# Nanobody mutations at the surface of an oomycete LYR protein

## The starting interface

The starting design is a 124-residue nanobody that rests its CDR2 and CDR3 loops against the helices of a Complex 1 LYR protein domain-containing protein from Oomycota. All structures and binding outcomes here are predicted, not measured.

Target: MTGIGLRREVLALYRDVLRVAKDFPDRSIGRKLQYNARELLRLRRRESNAARIQTHLEEGRDALRVYQVLQNDPELLTAIKRKKTPIADAKK

Starting nanobody: QVQLQESGGGLVQPGGSLRLSCAASGFTFSYSYMSWVRQAPGEGREWVSGIRWSGGSTDYADSVKGRFTIARDNVKNTLYLLMDSLKSDDTAVYYCAKSQPFFDLPGLLVYVSWGQGTQVTVSS

Folding the sequences together gives this model.
């Protein structure tokens, strides 16, 4: 059984992700994020292992932070869409 | 421990076809965004294709779109890349990669695990 606090955190996270997706400036990306959030919530709703739930929360919080930045930075958003050379290759 | 093992590479003539496979273990495969990434000699790694956990949502790099098909079998925990109409520019080591969910844009992909790769050589 997951704790009440972890369940509440999961629900709050997905609501926040869906809010960002709804208002996202690029409609295609917003729809993709919405689809991903809904599908992941559906696939994970029976998860009871606290460590796996915590991992899922960390994944979603990371995504939320990144998409919130992209939501407000159209030049950065354009730079990362469909690049031939991922940003990570430039660093290493 | 996450393990990814690619297979199915080889030498093929231009216009030929190959099917790559990636056997996955040590994680919940059906919850994972999976990608194929390739690296040609002397070049950086290039994202080729990705597939979401359900199998119905796929993306491709422009350079392979229409020629390559990504697929997954969540019962067998196996990722596939069907490559048709191969060109010399497709010569590379092909890697199976597990990505963090939600980061399925090429410039945002965060790879958390990789296989050892399988060589594909397209030569006449």
């Amino acid at each position: 059984m997951t704790g009440i606090g972890l369940r509440r955190e999961v629900l709050a996270l997905y609501r926040d992700v869906l809010r960002v997706a709804k208002d996202f400036p690029d409609r295609s990306i917003g729809r993709k994020l919405q689809y991903n959030a809904r599908e992941l919530l559906r696939l994970r709703r029976r998860e009871s292992n606290a460590a796996r739930i915590q991992t899922h929360l960390e994944e979603g919080r990371d995504a939320l932070r990144v998409y919130q930045v992209l939501q407000n930075d159209p030049e950065l958003l354009t730079a990362i869409k469909r690049k031939k050379t991922p940003i990570a290759d430039a660093k290493k | 421990q996450v393990q990814l093992q690619e297979s199915g590479g080889g030498l093929v003539q231009p216009g030929g076809s190959l099917r790559l496979s990636c056997a996955a273990s040590g994680f919940t495969f059906s919850y994972s965004y999976m990608s194929w990434v390739r690296q040609a000699p002397g070049e950086g790694r290039e994202w080729v294709s990705g597939i979401r956990w359900s199998g119905g949502s796929t993306d491709y790099a422009d350079s392979v779109k229409g020629r390559f098909t990504i697929a997954r079998d969540n019962v067998k925990n196996t990722l596939y890349l069907l490559m048709d109409s191969l060109k010399s520019d497709d010569t590379a080591v092909y890697y199976c990669a597990k990505s963090q969910p939600f980061f399925d844009l090429p410039g945002l992909l965060v790879y958390v695990s990789w296989g050892q790769g399988t060589q594909v050589t397209v030569s006449s």

Numbering runs sequentially along each chain, not by an antibody scheme. Binder Phe102 sits among target Tyr14, Leu33, Ala37 and Leu40, while binder Phe103 covers target Ala63, Val66 and Tyr67. Binder Arg52 and Asp104 hydrogen-bond to target Asn36. Each candidate mutates the best design so far and is compared with it.

## The central patch and its surroundings

The first candidate is p.Trp53Asp/p.Phe103Ile/p.Leu108Ile. The tryptophan touches target Asn36, Leu40 and Leu43, the phenylalanine covers the patch around target Val66, and the leucine meets target Ile80. The calculation disfavors this set. No reliable pose emerges, possibly because two broad aromatic surfaces disappear together.

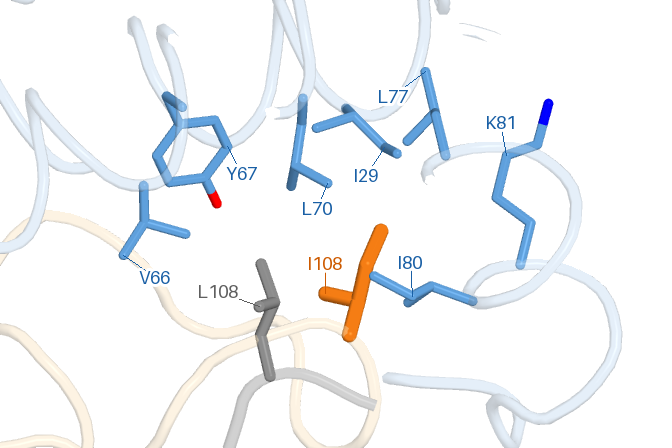
The p.Leu108Ile site, with the old side chain gray, the new one orange, and target residues including Leu70 and Ile80 blue. These views use one predicted model apiece and draw its polar contacts as dashes; the discussion ignores those that don't recur across predictions.

Next, p.Phe102Ile/p.Pro106Tyr replaces the ring lying against target Tyr14, Leu33 and Leu40, along with a proline that has no stable contact. The pair is predicted to be damaging. The binder cannot be placed with confidence; poorer pocket filling or an altered loop shape could be responsible.

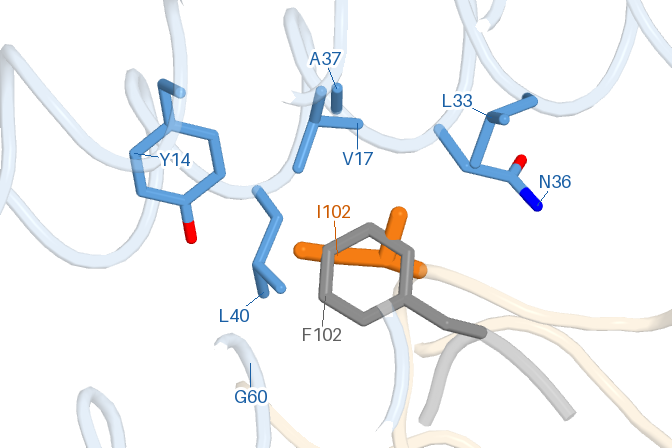
Mutation p.Phe102Ile among target Tyr14, Leu33, Ala37 and Leu40.

In p.Ser32Tyr/p.Leu109Pro/p.Tyr111Phe, none of the original residues holds a steady contact. The calculation favors the combination, and it becomes the best design so far. Binder Tyr32 lies against target Glu59 and hydrogen-bonds to it, while the new proline and phenylalanine graze the target's tail at Ile87 to Asp89. Target Glu39 also gains a salt bridge from binder Arg52 and a hydrogen bond from binder Trp53. Tyrosine plausibly spans a gap that serine cannot, although its contribution is not isolated.

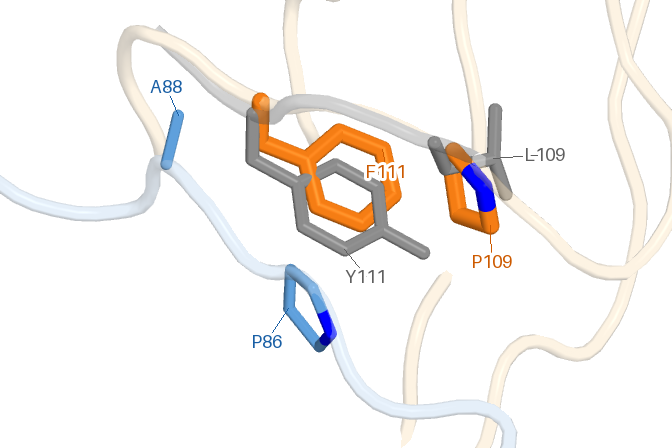
Mutations p.Leu109Pro/p.Tyr111Phe near target Pro86 and Ala88, with the earlier binder overlaid on the candidate's pose.

Candidate p.Pro109Gly/p.Phe111Tyr changes both residues that graze the tail. It is predicted to be tolerated, with essentially no change, and is not retained. Glycine still brushes target Ile87, and tyrosine rests on target Pro86. Such light contacts apparently depend little on these side chains in this design.

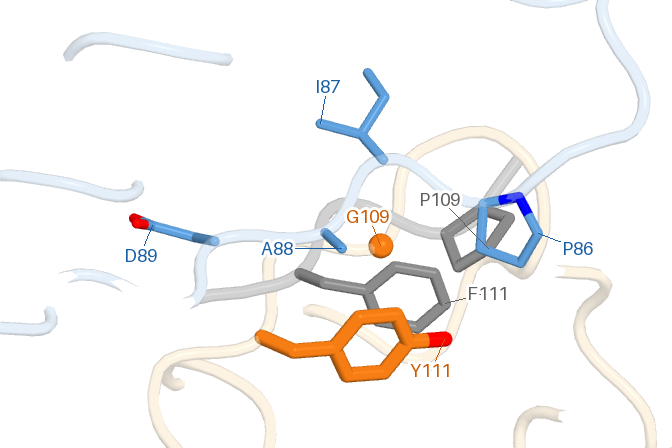
Mutations p.Pro109Gly/p.Phe111Tyr beside target Pro86 through Asp89.

## The aromatic positions of CDR3 and CDR1

With p.Lys98Asn/p.Phe103Leu, the residues replaced are a lysine salt-bridged to target Glu59 and a ring against target Tyr67. The calculation strongly disfavors the result and yields no dependable pose. Asparagine is short and neutral, and leucine lacks an aromatic face, so either loss may matter.

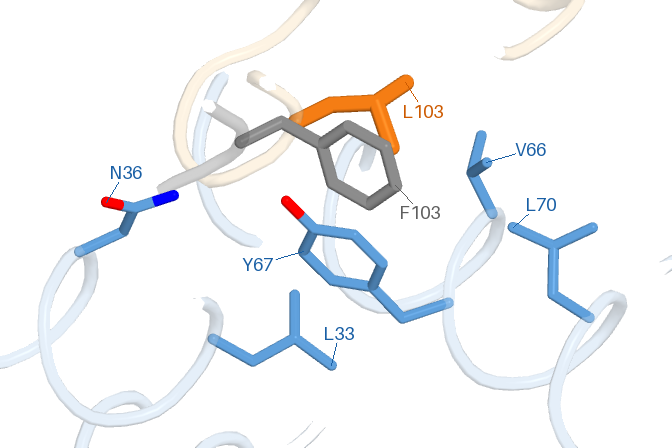
Mutation p.Phe103Leu near target Val66, Tyr67 and Leu70.

Candidate p.Arg52Lys/p.Phe102Thr alters the binder arginine that bonds to target Asn36 and Glu39, and the ring enclosed by target Tyr14, Val17, Leu33, Ala37 and Leu40. It is predicted to be severely damaging, and its placement is unresolved. Small, polar threonine probably suits this hydrophobic pocket poorly, while lysine keeps arginine's charge without its hydrogen-bonding geometry.

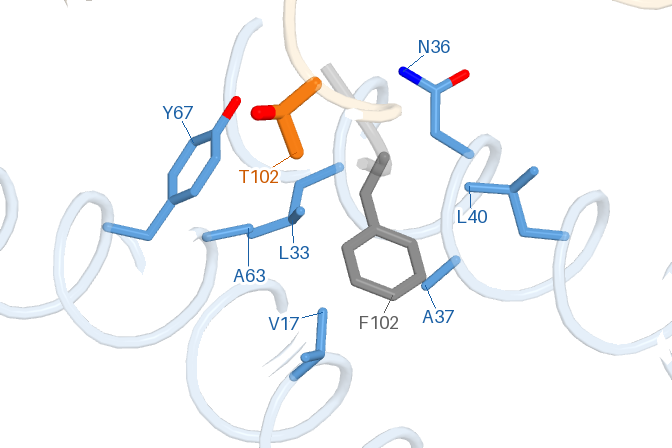
Mutation p.Phe102Thr among target Val17, Leu33, Ala37 and Leu40.

The same pocket ring changes in p.Tyr31His/p.Phe102Ile, together with a tyrosine lying on target Leu43 and Arg44. This pair is disfavored by the calculation. Histidine keeps both neighbors and hydrogen-bonds to target Arg44. Isoleucine retains the backbone bond to target Asn36 and touches target Ala63, but no longer reaches target Tyr14, Val17 or Ala37. Incomplete pocket filling is a likely cost.

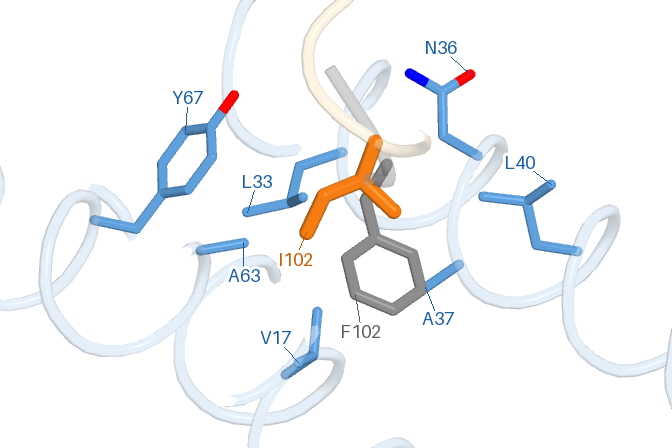
Mutation p.Phe102Ile with target Val17, Leu33, Asn36, Leu40 and Ala63.

Candidate p.Tyr31Asn/p.Gln100Gly replaces that tyrosine and a glutamine resting on target Ala63. The mutations are predicted to be damaging. Asparagine only skims the area around target Leu43 and Arg44, and glycine makes no lasting contact. Reduced packing or a more flexible CDR3 could explain the result.

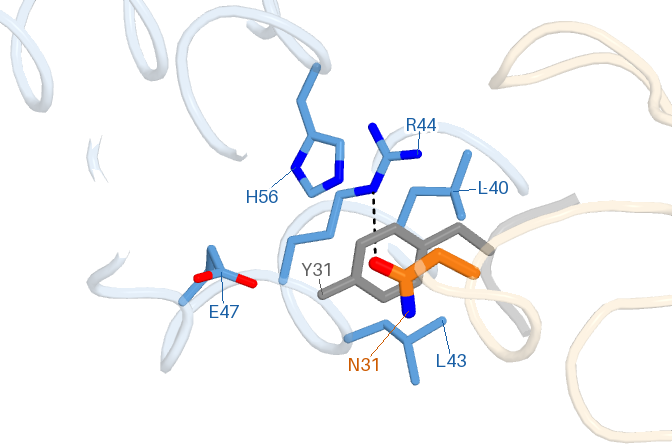
Mutation p.Tyr31Asn facing target Leu40, Leu43, Arg44 and His56.

## The edges of the helical face

In p.Gln100Ala/p.Leu105Gly, the glutamine on target Ala63 changes alongside a leucine touching target Ile29 and Lys32. The pair is predicted to be advantageous and is carried forward. Neither new residue contacts the target steadily. However, binder Val37 and Arg45 now meet target Pro86, and binder Leu108 reaches target Ile29, while binder Trp114 leaves target Asp89. The smaller side chains may let the surrounding surfaces settle together.

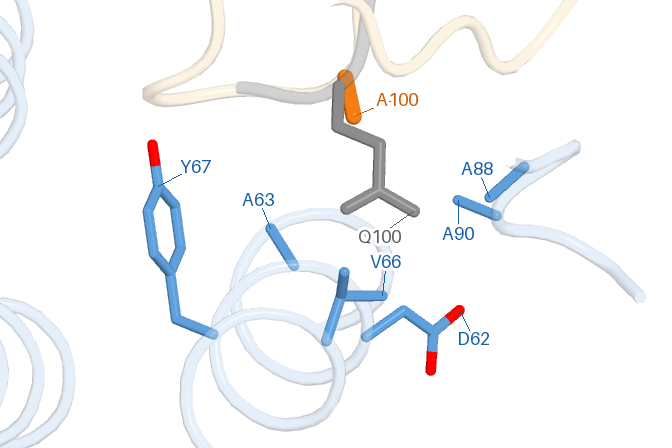
Mutation p.Gln100Ala near target Asp62, Ala63 and Val66.

Candidate p.Thr28Asn/p.Tyr31Phe concerns CDR1. The threonine hydrogen-bonds to the target's own Arg52, and the tyrosine, still on target Leu43 and Arg44, hydrogen-bonds to target Glu47. The change is strongly disfavored by the calculation. Phenylalanine preserves the packing without the hydrogen bond, and asparagine bonds to target Glu47 instead of target Arg52. Farther away, binder Phe102 loses target Leu33 and Gly60, suggesting that the original polar contacts help orient the whole binder.

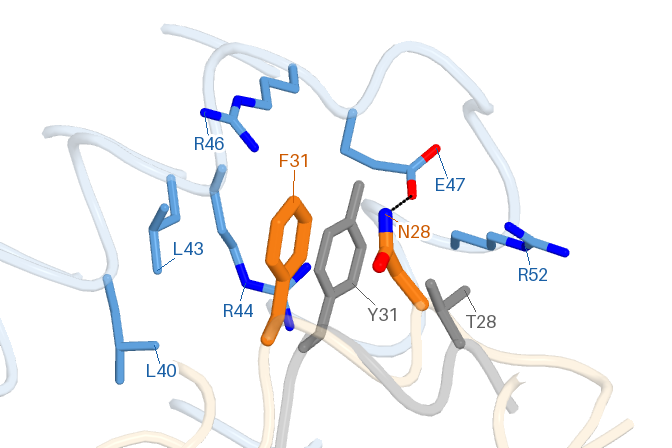
Mutations p.Thr28Asn/p.Tyr31Phe with target Leu43, Arg44, Glu47 and Arg52.

Two hydrophobic residues change in p.Phe103Leu/p.Leu108Gln: the first covers target Ala63, Val66 and Tyr67, and the second touches target Ile29, Tyr67 and Leu70. Severe damage is predicted. No convincing complex forms, perhaps because a smaller side chain and a polar amide cover this largely nonpolar surface poorly.

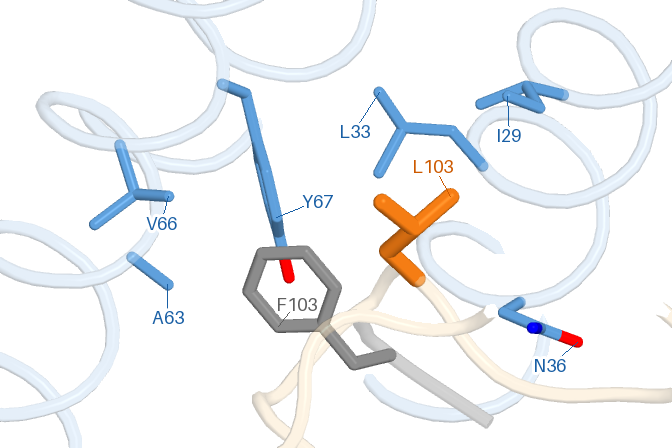
Mutation p.Phe103Leu beside target Ala63, Val66 and Tyr67.

Neither residue replaced in p.Ser99Asn/p.Gly107Ile has a persistent target contact. The calculation favors this candidate, making it the best design so far. The asparagine remains unengaged, whereas the isoleucine settles against target Ile29. Along the tail, binder Trp114 shifts from target Pro86 to Ile87, which binder Val110 releases. Added hydrophobic contact is a plausible benefit, though an effect of asparagine on loop shape cannot be excluded.

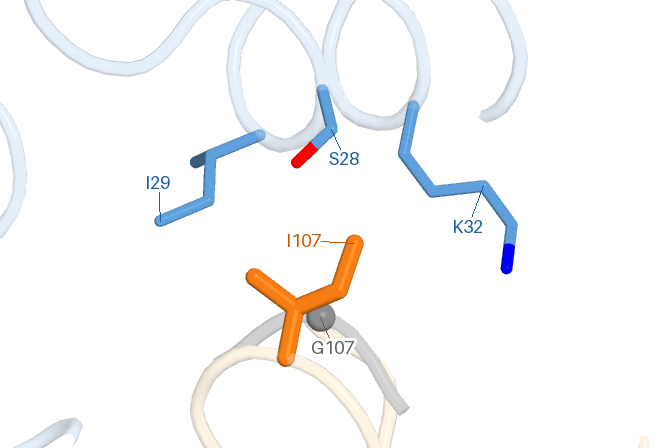
Mutation p.Gly107Ile near target Ser28, Ile29 and Lys32.

## The polar contacts and the target's tail

Candidate p.Asp104Trp/p.Phe111Glu replaces an aspartate that salt-bridges to target Lys32 and hydrogen-bonds to target Asn36. The phenylalanine by now lies on target Ile87, its backbone bonded to that of target Ala88 and Ala90. The calculation heavily disfavors the pair, leaving no trustworthy pose. Bulky, neutral tryptophan cannot supply the salt bridge, and glutamate is probably a poor partner for isoleucine.

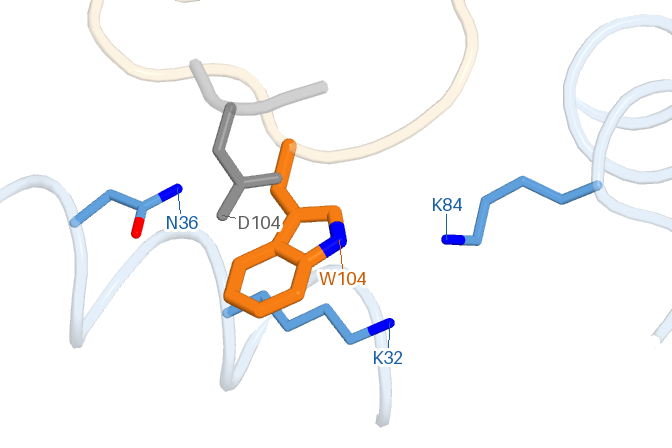
Mutation p.Asp104Trp with target Lys32, Asn36 and Lys84.

In p.Tyr31Asn/p.Arg52Met, the outgoing tyrosine engages target Leu43, Arg44 and Glu47. The binder arginine bonds to target Asn36 and Glu39 but lies near the like-charged target Lys32. This candidate is predicted to be damaging. Asparagine touches and hydrogen-bonds to target Arg44 alone, and methionine merely brushes target Lys32, Tyr35 and Asn36. The lost interactions seem to outweigh any relief of charge repulsion.

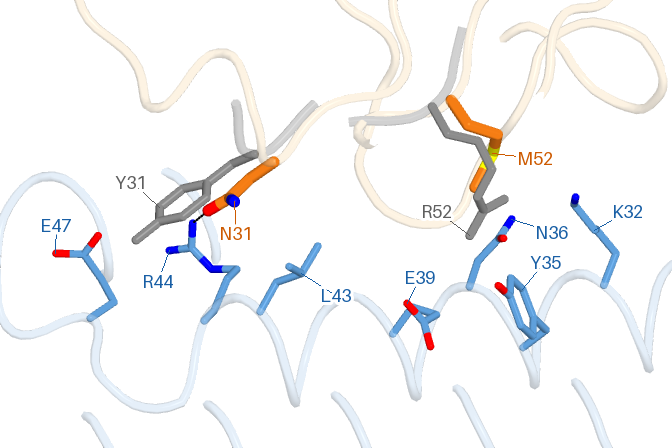
Mutations p.Tyr31Asn/p.Arg52Met with target Lys32, Asn36, Glu39, Arg44 and Glu47.

Candidate p.Trp53Ile/p.Pro109Arg exchanges a tryptophan that covers target Asn36, Leu40 and Leu43 and hydrogen-bonds to target Glu39, plus a proline resting on target Pro86 and Ile87. It is disfavored by the calculation. Isoleucine retains only target Leu43, while arginine makes backbone bonds to target Pro86 and Ala88 without the proline's packing. Binder Tyr33 picks up a hydrogen bond to target Glu39, but such gains apparently fail to offset the reduced coverage.

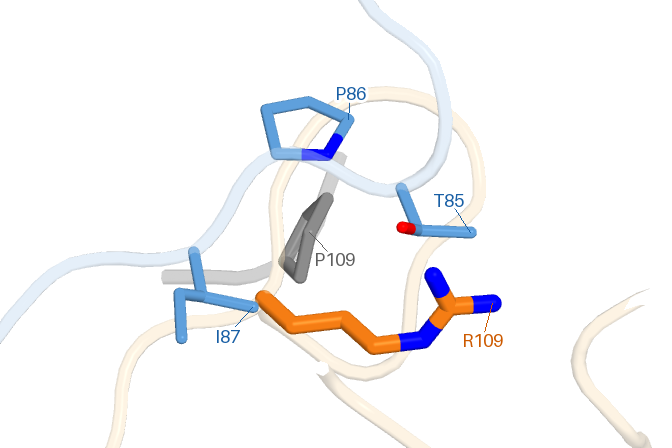
Mutation p.Pro109Arg beside target Thr85, Pro86 and Ile87.

With p.Tyr31Asn/p.Pro109Gly, the changes fall on the tyrosine against target Leu43, Arg44 and Glu47 and the proline against target Pro86 and Ile87. The combination is predicted to be highly damaging, and no pose is reliable enough to show why. Glycine is tolerated here in an earlier candidate, so the cost may come from losing the tyrosine, from the proline's now closer fit, or from both.

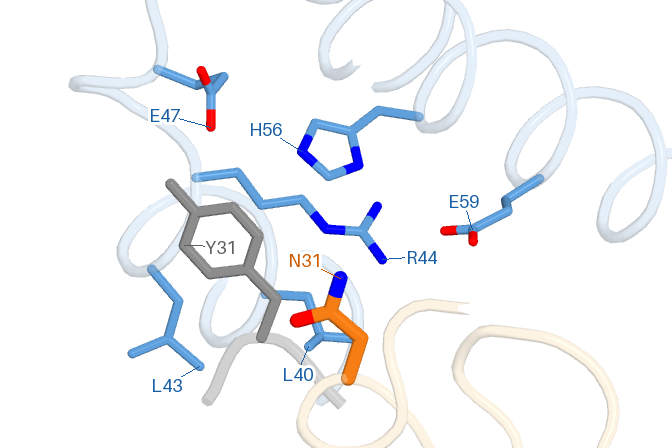
Mutation p.Tyr31Asn near target Leu43, Arg44 and Glu47.

## The interface as a whole

The best design overall is p.Ser32Tyr/p.Ser99Asn/p.Gln100Ala/p.Leu105Gly/p.Gly107Ile/p.Leu109Pro/p.Tyr111Phe. The calculation strongly favors it over the start and models its interface with confidence.

Final nanobody: QVQLQESGGGLVQPGGSLRLSCAASGFTFSYYYMSWVRQAPGEGREWVSGIRWSGGSTDYADSVKGRFTIARDNVKNTLYLLMDSLKSDDTAVYYCAKNAPFFDGPILPVFVSWGQGTQVTVSS

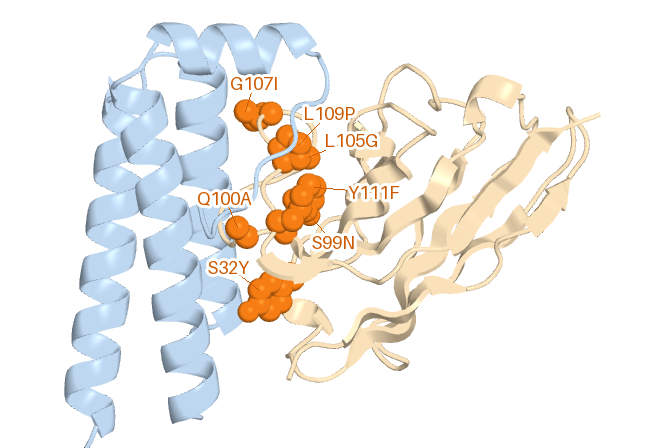
The final complex, with the target pale blue, the binder pale orange, and side chains that differ from the start as orange spheres.

The predictions favor an aromatic core: binder Phe102 in the pocket lined by target Tyr14, Val17, Leu33 and Leu40, binder Phe103 against target Tyr67, and binder Trp53 across target Glu39, Leu40 and Leu43. Around it they favor matched polar groups. Binder Tyr31 and Tyr32 hydrogen-bond to target Glu47 and Glu59, and binder Arg52, Lys98 and Asp104 pair with target Glu39, Glu59 and Lys32, respectively.

Elsewhere in CDR3, the favored pattern has small residues at binder positions 100 and 105, and hydrophobic ones at 107 and 108 facing target Ile29, Leu70 and Ile80. Binder Pro109 and Phe111 hold the target's tail through packing and backbone hydrogen bonds.

Because every candidate combines mutations, the preferences of single positions remain inferences. With that limit, the predictions argue against shrinking the core aromatics, replacing binder Tyr31, removing salt bridges, or setting polar side chains against the target's hydrophobic patches.